# Mutating an antibody Fv against a Duncaniella glycosyltransferase

The target is a glycosyltransferase from Duncaniella, possibly a single domain of it.

Target sequence: MQPLFSIITVTYNAEDVLPATLKSIKEQTCHLYELIIIDGKSSDATVKIVQDANINNTEIVSEKDRGIYDAMNKGIQKAEGKWIC

Starting Fv: VH: QVQLPESGPRLVKPSETLSLTCSVSGEYISFAGYYWTWIRQHPGKGLEWIGNIDRRGSTNYSPSLKTRLTISIDTSKNQFYLRLNSATAADTAVYYCARARSRIRVGDRSALSFDVWGQGTTVTVSS VL: DIVMTQSPLSLPVTPGEPASISCRSSQSLLHSDGYTFLDWYLQKPGQSPQLLIYLASNRASGVPDRFSGSGSGTYFTLKISRVEAEDVGVYYCMQSIQRTYTFGQGTKVEIK

A model of the two together, with the target as the first chain:
């Protein structure tokens, strides 16, 4: 079955705001999504926060980005959802 | 709950093909973040990784088995498969399917963890 | 292939006491990005393996906090601060820094 949604989240040193975003994703009643985290090689707890959330259907890529458009393109290339958000 | 039951013949004759199916329930193998994996355990021995396949059909194989090994995936059936040709007694083992979760991808490497395992099926290769 | 060597291979324990298992790799498991590609697994008697620790020191979901992992480079330790009867089984370390994933030979933990 194809995912209904591919949720692309670009992160960089986002330890303060990311928990609320992940909580919102986990609370969705529709589970036909995949989560694609494109991290710009954070040095804080950002990546650990994603791993501890233990959200199914999640891929985490961590590498330096050349900007927000580069990060979004990486996410789009990995997405298989009918809708990208 | 995600479950990964293994199925297939439990007795295989030498030189024949060992064929197993992993039927995934409780989630879709077409979604991101996973490598669908075969691991085996010889009698009284430790764990040996065999190979994996991602949702797009890309495979990685153990070098020691590569020439005899085919792993395939059918996302419409939510199944993935092991085919090991030219079986010998050395292939007698418990075979597990496992879900490998990508913990982090850095460059061309992914740190994989096998976070869900099937119950295992014993395959005996004997005359 | 990276060889993973565990010590000890057999570890009799008394409930309530600490236990420690070591694992050595023939090559560094530290990636240039600072992550250490080392897992620990437990196979309880008659069961399939289960993940305990990933990336050297992260506890998997549902794993009690009496389990901890440490180390980097080529030497790693799994510690159980207070062994319980349910902790018996065979413990394996595993490397994922190469695509040819390899396990240690196992450490059998049992109540003496």
């Amino acid at each position: 079955m194809q995912p209904l949604f591919s949720i692309i989240t670009v992160t960089y040193n986002a330890e303060d705001v990311l928990p609320a975003t992940l909580k919102s994703i986990k609370e969705q009643t529709c589970h036909l999504y995949e989560l694609i985290i494109i991290d710009g090689k954070s040095s804080d707890a950002t990546v650990k926060i994603v791993q501890d959330a233990n959200i199914n259907n999640t891929e985490i890529v961590s590498e330096k980005d050349r900007g927000i458009y580069d990060a979004m393109n990486k996410g789009i290339q990995k997405a298989e959802g009918k809708w990208i958000c | 709950q995600v479950q990964l039951p293994e199925s297939g013949p439990r007795l295989v004759k030498p030189s024949e093909t060992l064929s197993l199916t992993c039927s995934v329930s409780g989630e879709y193998i077409s979604f991101a973040g996973y490598y669908w994996t075969w691991i085996r355990q010889h009698p009284g021995k430790g764990l040996e990784w065999i190979g994996n396949i991602d949702r797009r059909g890309s495979t990685n194989y153990s070098p020691s088995l590569k020439t005899r090994l085919t792993i395939s995936i059918d996302t419409s059936k939510n199944q993935f498969y092991l085919r090991l040709n030219s079986a010998t007694a050395a292939d007698t083992a418990v075979y597990y399917c496992a879900r490998a979760r990508s913990r982090i991808r850095v460059g061309d490497r992914s740190a994989l963890s096998f976070d869900v395992w099937g119950q295992g099926t014993t395959v005996t290769v004997s005359s | 292939d990276i060889v993973m060597t565990q010590s000890p291979l057999s570890l009799p324990v008394t409930p309530g006491e600490p236990a420690s298992i070591s694992c050595r790799s023939s090559q560094s498991l530290l990636h240039s990005d600072g992550y250490t590609f080392l897992d620990w697994y437990l196979q309880k008697p008659g069961q399939s393996p289960q993940l305990l620790i990933y990336l050297a020191s992260n506890r998997a979901s549902g794993v009690p906090d009496r389990f901890s992992g440490s180390g980097s480079g080529t030497y790693f330790t799994l510690k159980i601060s207070r062994v319980e009867a349910e902790d018996v089984g065979v413990y394996y370390c595993m490397q994922s820094i190469q695509r040819t994933y390899t396990f240690g030979q196992g450490t059998k933990v049992e109540i003496k």

The site centres on the target's T58–E63 strand. It extends to the N-terminus, L32–E34 and Q77–E80, and to K41 and the helix carrying V47 and Q51. Binder residues are marked VH or VL, and numbering runs sequentially along each chain instead of following an antibody scheme. All structures and binding outcomes here are predicted by a model, and none is measured experimentally.

## Round 1: VH F31T and VH R103K

VH F31 in CDR-H1 nestles among target Q2, P3, L32, Y33 and N57, while the backbone of VH R103 in CDR-H3 hydrogen-bonds to target Q51. Predicted affinity falls sharply, and the Fv cannot be placed reliably. Threonine is probably too small to replace the ring, though the lysine may contribute.

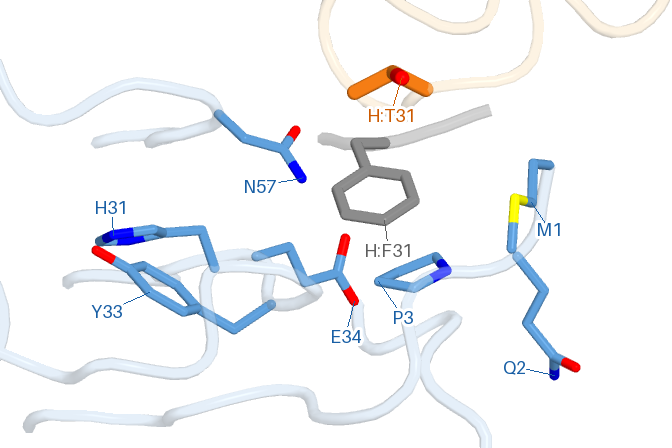
VH F31T near target M1, Q2, P3, Y33 and N57, with the old side chain gray, the new one orange and target residues blue. These views use one predicted model apiece and draw its polar contacts as dashes; the description keeps to bonds found in a majority of the models.

## Round 2: VH I104L and VL Y35K

VH I104 in CDR-H3 rests against target V47, I60 and S62, and VL Y35 in CDR-L1 also covers V47. This pair scores far below the starting design, with no dependable binding geometry. Reshaping one side chain and charging the other may spoil the hydrophobic cover over V47.

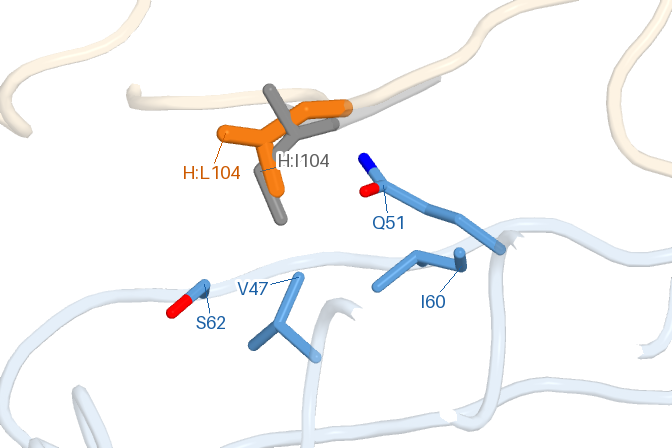
VH I104L beside target V47, Q51, I60 and S62.

## Round 3: VH F31L and VH I104L

Leucine replaces both the VH F31 ring by target P3 and Y33 and the VH I104 side chain by target V47. The variant is a much poorer predicted binder, and its placement is uncertain. Hydrophobicity alone seems insufficient, so shape probably matters at one or both positions.

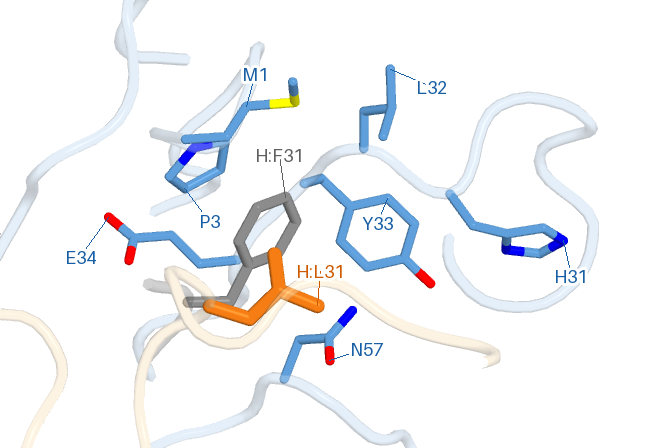
VH F31L among target P3, L32, Y33 and N57.

## Round 4: VL Y35M and VL S61F

VL Y35 lies against target V47, and VL S61 in CDR-L2 only grazes target N54. Predicted affinity is about unchanged, so the starting design stays. Methionine still meets V47 and phenylalanine stays marginal, while VH I104 loses its packing with target V47 and I60. VL position 35 appears to tolerate another hydrophobic side chain.

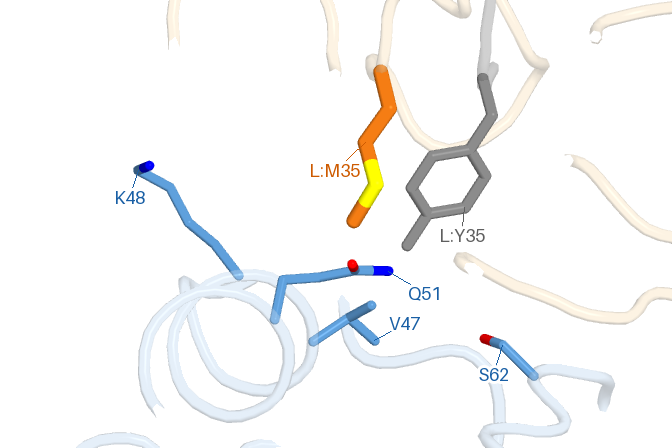
VL Y35M with target V47, K48, Q51 and S62.

## Round 5: VH G33Q and VH R105P

VH G33 in CDR-H1 brushes target T58 and E59. VH R105 in CDR-H3 pairs backbone to backbone with target I60 and S62 and leans on V61. The mutations are expected to hurt badly, and no trustworthy complex emerges. Proline lacks the amide hydrogen used in strand pairing, a likely cause, although glutamine may also crowd CDR-H1.

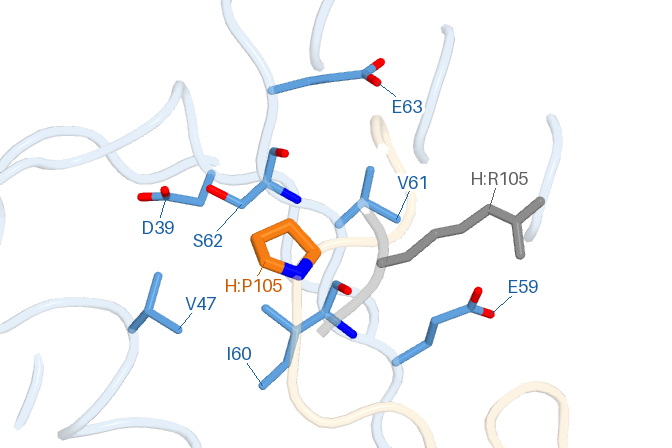
VH R105P, laid onto the earlier design's pose, along target I60, V61 and S62.

## Round 6: VH G33Y and VH S102A

VH G33 sits at the fringe of target T58 and E59, and VH S102 in CDR-H3 skims T58. The result scores far below the best design so far, without a settled pose. Such faint contacts do not explain the loss, but the loops may depend on these residues for their shape.

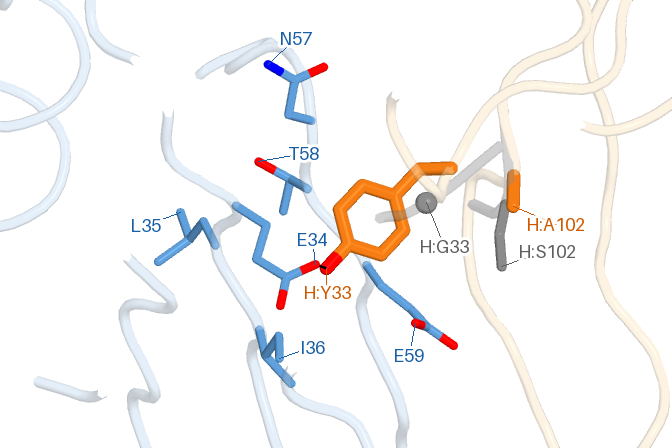
VH G33Y and VH S102A near target E34, N57, T58 and E59.

## Round 7: VH S30T and VH F31D

VH S30 hydrogen-bonds to the backbone of target M1, next to where VH F31 meets target P3 and L32. Predicted affinity falls steeply, leaving the interface undefined. Aspartate would put a charge where the ring sat, plausibly a greater cost than the conservative threonine.

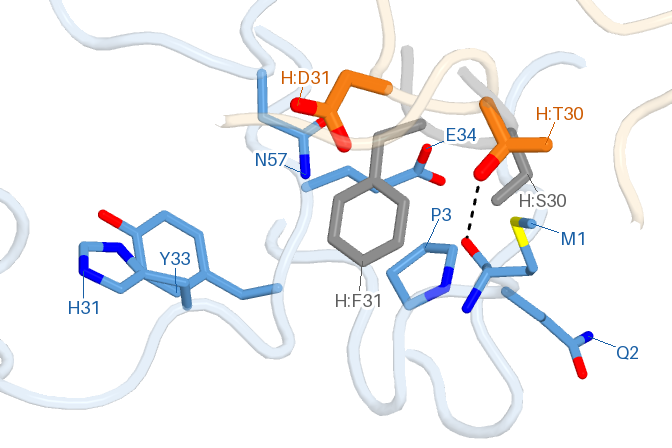
VH F31D and VH S30T by target M1, Q2, P3 and Y33.

## Round 8: VH F31I and VH R101S

VH F31 occupies the patch around target Y33, and VH R101 in CDR-H3 hydrogen-bonds to target N56 and the I55 backbone. This is a far poorer predicted binder, with no reliable contacts to inspect. Isoleucine may not match the flat ring, and serine is probably too short to reach arginine's partners.

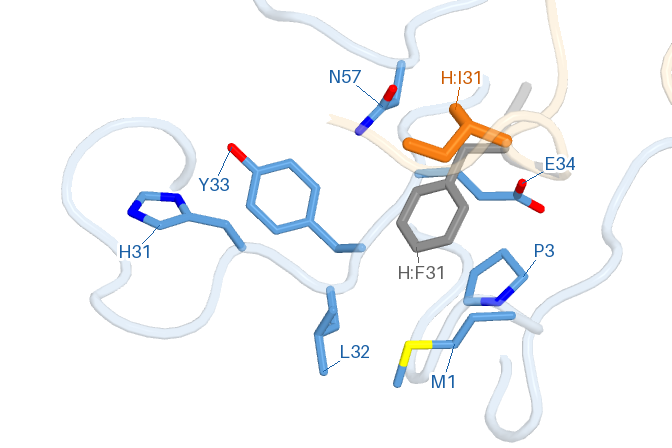
VH F31I, overlaid on the earlier design's pose, with target P3, L32, Y33 and N57.

## Round 9: VL D33H and VL Y35W

In CDR-L1, the VL D33 backbone hydrogen-bonds to target K41, and VL Y35 touches target V47. Predicted affinity rises, and both mutations are carried forward. Histidine now lies against K41, tryptophan spans target V47 and Q51, and the VH G107 backbone gains a hydrogen bond to target E63. The larger ring plausibly covers the helix better, though either mutation could supply the gain.

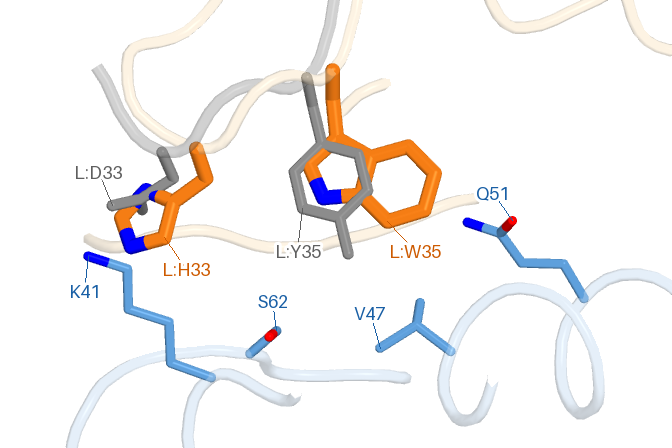
VL D33H and VL Y35W with target K41, V47, Q51 and S62.

## Round 10: VH G33S and VL Y54F

VH G33 lightly contacts target T58 and E59, as framework residue VL Y54 does target Q51 and D52. The pair scores far below the best design so far. Phenylalanine settles against Q51 and the serine backbone bonds to target N57, but VH A32 loses its hold on target E34 and VH Y34 its packing with N57. Even a small side chain at VH position 33 may disturb CDR-H1.

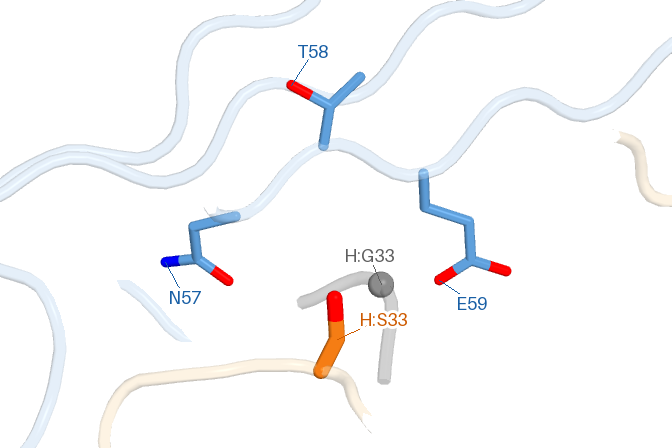
VH G33S next to target N57, T58 and E59.

## Round 11: VH Y28N and VH G33R

VH Y28 in CDR-H1 leans on target M1, while VH G33 hardly reaches target T58 and E59. The variant is a poorer predicted binder. Asparagine keeps the M1 contact, and arginine adds salt bridges to target E34 and E80, with hydrogen bonds to N57 and the K78 backbone. VH S30 and A32 also gain contacts, yet A32 again lets go of E34, and VH Y34 loses its bond to the N57 backbone. The additions apparently fail to repay those losses.

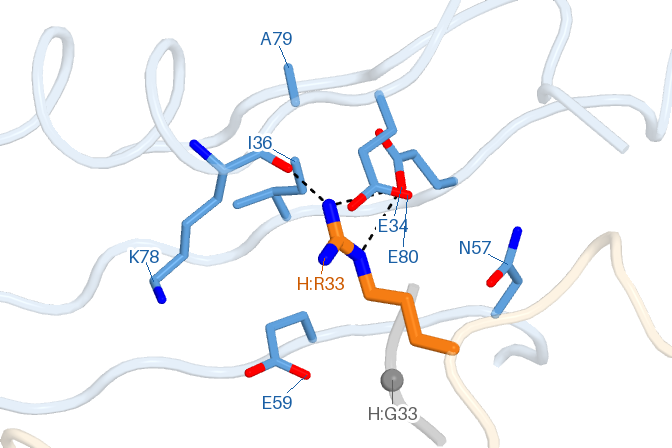
VH G33R among target E34, N57, K78 and E80.

## Round 12: VH R56L and VH V106P

VH R56 in CDR-H2 forms a salt bridge with target E80 and hydrogen-bonds to the Q77 and K78 backbone. VH V106 in CDR-H3 grazes target S62. Predicted affinity falls a long way, and the pose becomes unreliable. Leucine cannot make arginine's polar contacts, and proline may distort the neighbouring strand pairing.

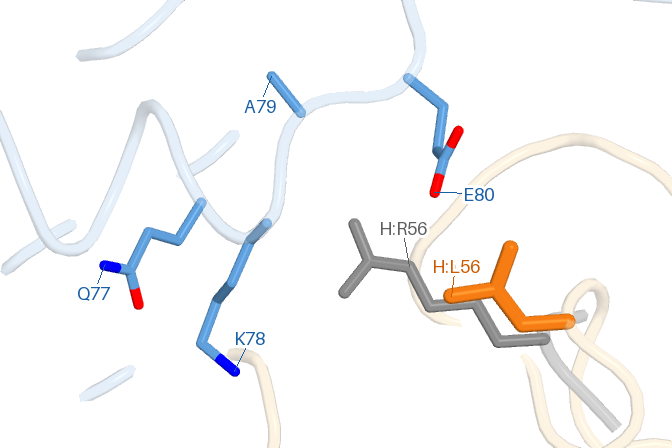
VH R56L, placed on the earlier design's pose, beside target Q77, K78, A79 and E80.

## Round 13: VH R105T and VL A56G

VH R105 pairs with target I60 and S62 and touches V61, with its positive charge close to target K78. VL A56 in CDR-L2 has no consistent target contact. The variant scores above the best design so far, and both mutations are kept. Threonine preserves the pairing and the V61 contact, and VH T75 gains a backbone bond to target M1. Relief of charge repulsion by a strand-favoring residue is a likely reason, although the glycine's share is unknown.

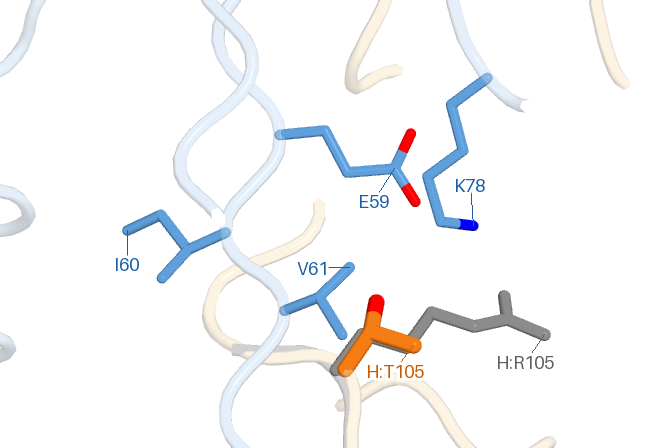
VH R105T with target E59, I60, V61 and K78.

## Round 14: VH V106I and VL L29V

VH V106 skims target S62 and E63, and VL L29 in CDR-L1 makes no lasting contact with the target. Together the mutations are expected to help, and both are retained. Isoleucine remains just as peripheral, and VH I104 loses its packing with target I60, so the contacts do not explain the gain.

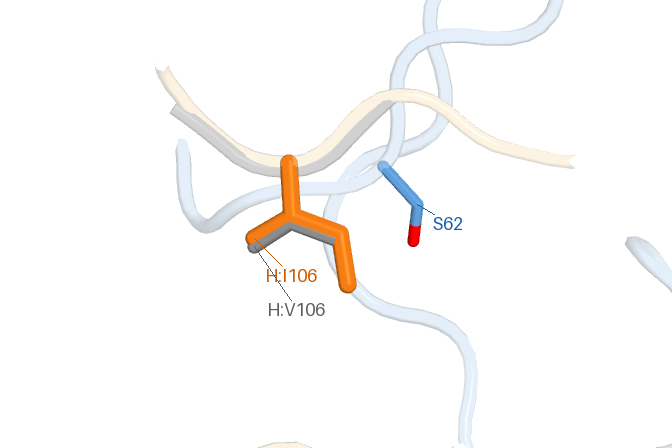
VH V106I near target S62.

## Round 15: VH R55Y and VL Y54L

VH R55 in CDR-H2 forms a salt bridge with target E34, bonds to the K78 backbone and rests on E80. VL Y54 brushes target Q51 and D52. The result is a much poorer predicted binder, with no clear docking position. Removing a positive charge from beside E34 and E80 is the likelier cause, but the framework change may matter too.

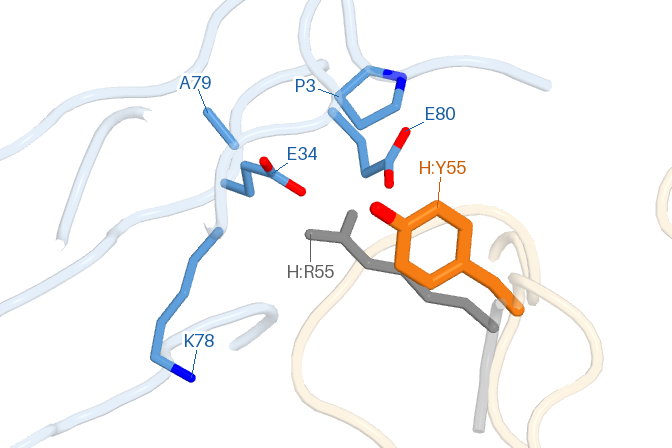
VH R55Y, superimposed on the earlier design's pose, with target E34, K78 and E80.

## The resulting design

The best design overall comes from round 14. It carries VH R105T and V106I with VL L29V, D33H, Y35W and A56G. It is a far better predicted binder than the starting Fv, and its interface is modelled with confidence.

Final sequence: VH: QVQLPESGPRLVKPSETLSLTCSVSGEYISFAGYYWTWIRQHPGKGLEWIGNIDRRGSTNYSPSLKTRLTISIDTSKNQFYLRLNSATAADTAVYYCARARSRITIGDRSALSFDVWGQGTTVTVSS VL: DIVMTQSPLSLPVTPGEPASISCRSSQSVLHSHGWTFLDWYLQKPGQSPQLLIYLGSNRASGVPDRFSGSGSGTYFTLKISRVEAEDVGVYYCMQSIQRTYTFGQGTKVEIK

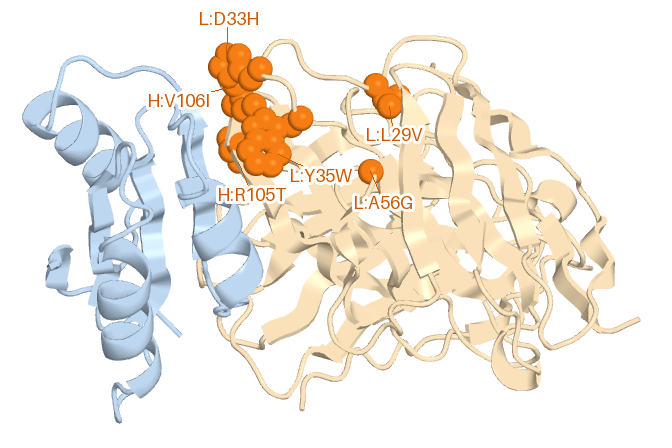
The whole final complex, with the target pale blue, the binder pale orange and side chains that differ from the start as orange spheres.

## What this target wants from a binder

The predictions favor a CDR-H3 that pairs with the backbone of target I60 and S62 through VH position 105, where neutral threonine suits the nearby target K78. Hydrophobic cover over target V47 comes from VH I104 and a large aromatic at VL position 35, with VL H33 against target K41.

Elsewhere they favor keeping the VH F31 ring by target P3 and Y33, glycine at VH position 33, VH R55 and R56 facing target E34 and E80, and VH R101 reaching target I55 and N56. Because mutations come in pairs, these assignments are inferences. The changes the predictions argue against are smaller side chains at VH position 31, any side chain at VH position 33, proline at VH position 105 or 106, lysine over target V47, and loss of the arginines that face the acidic patch.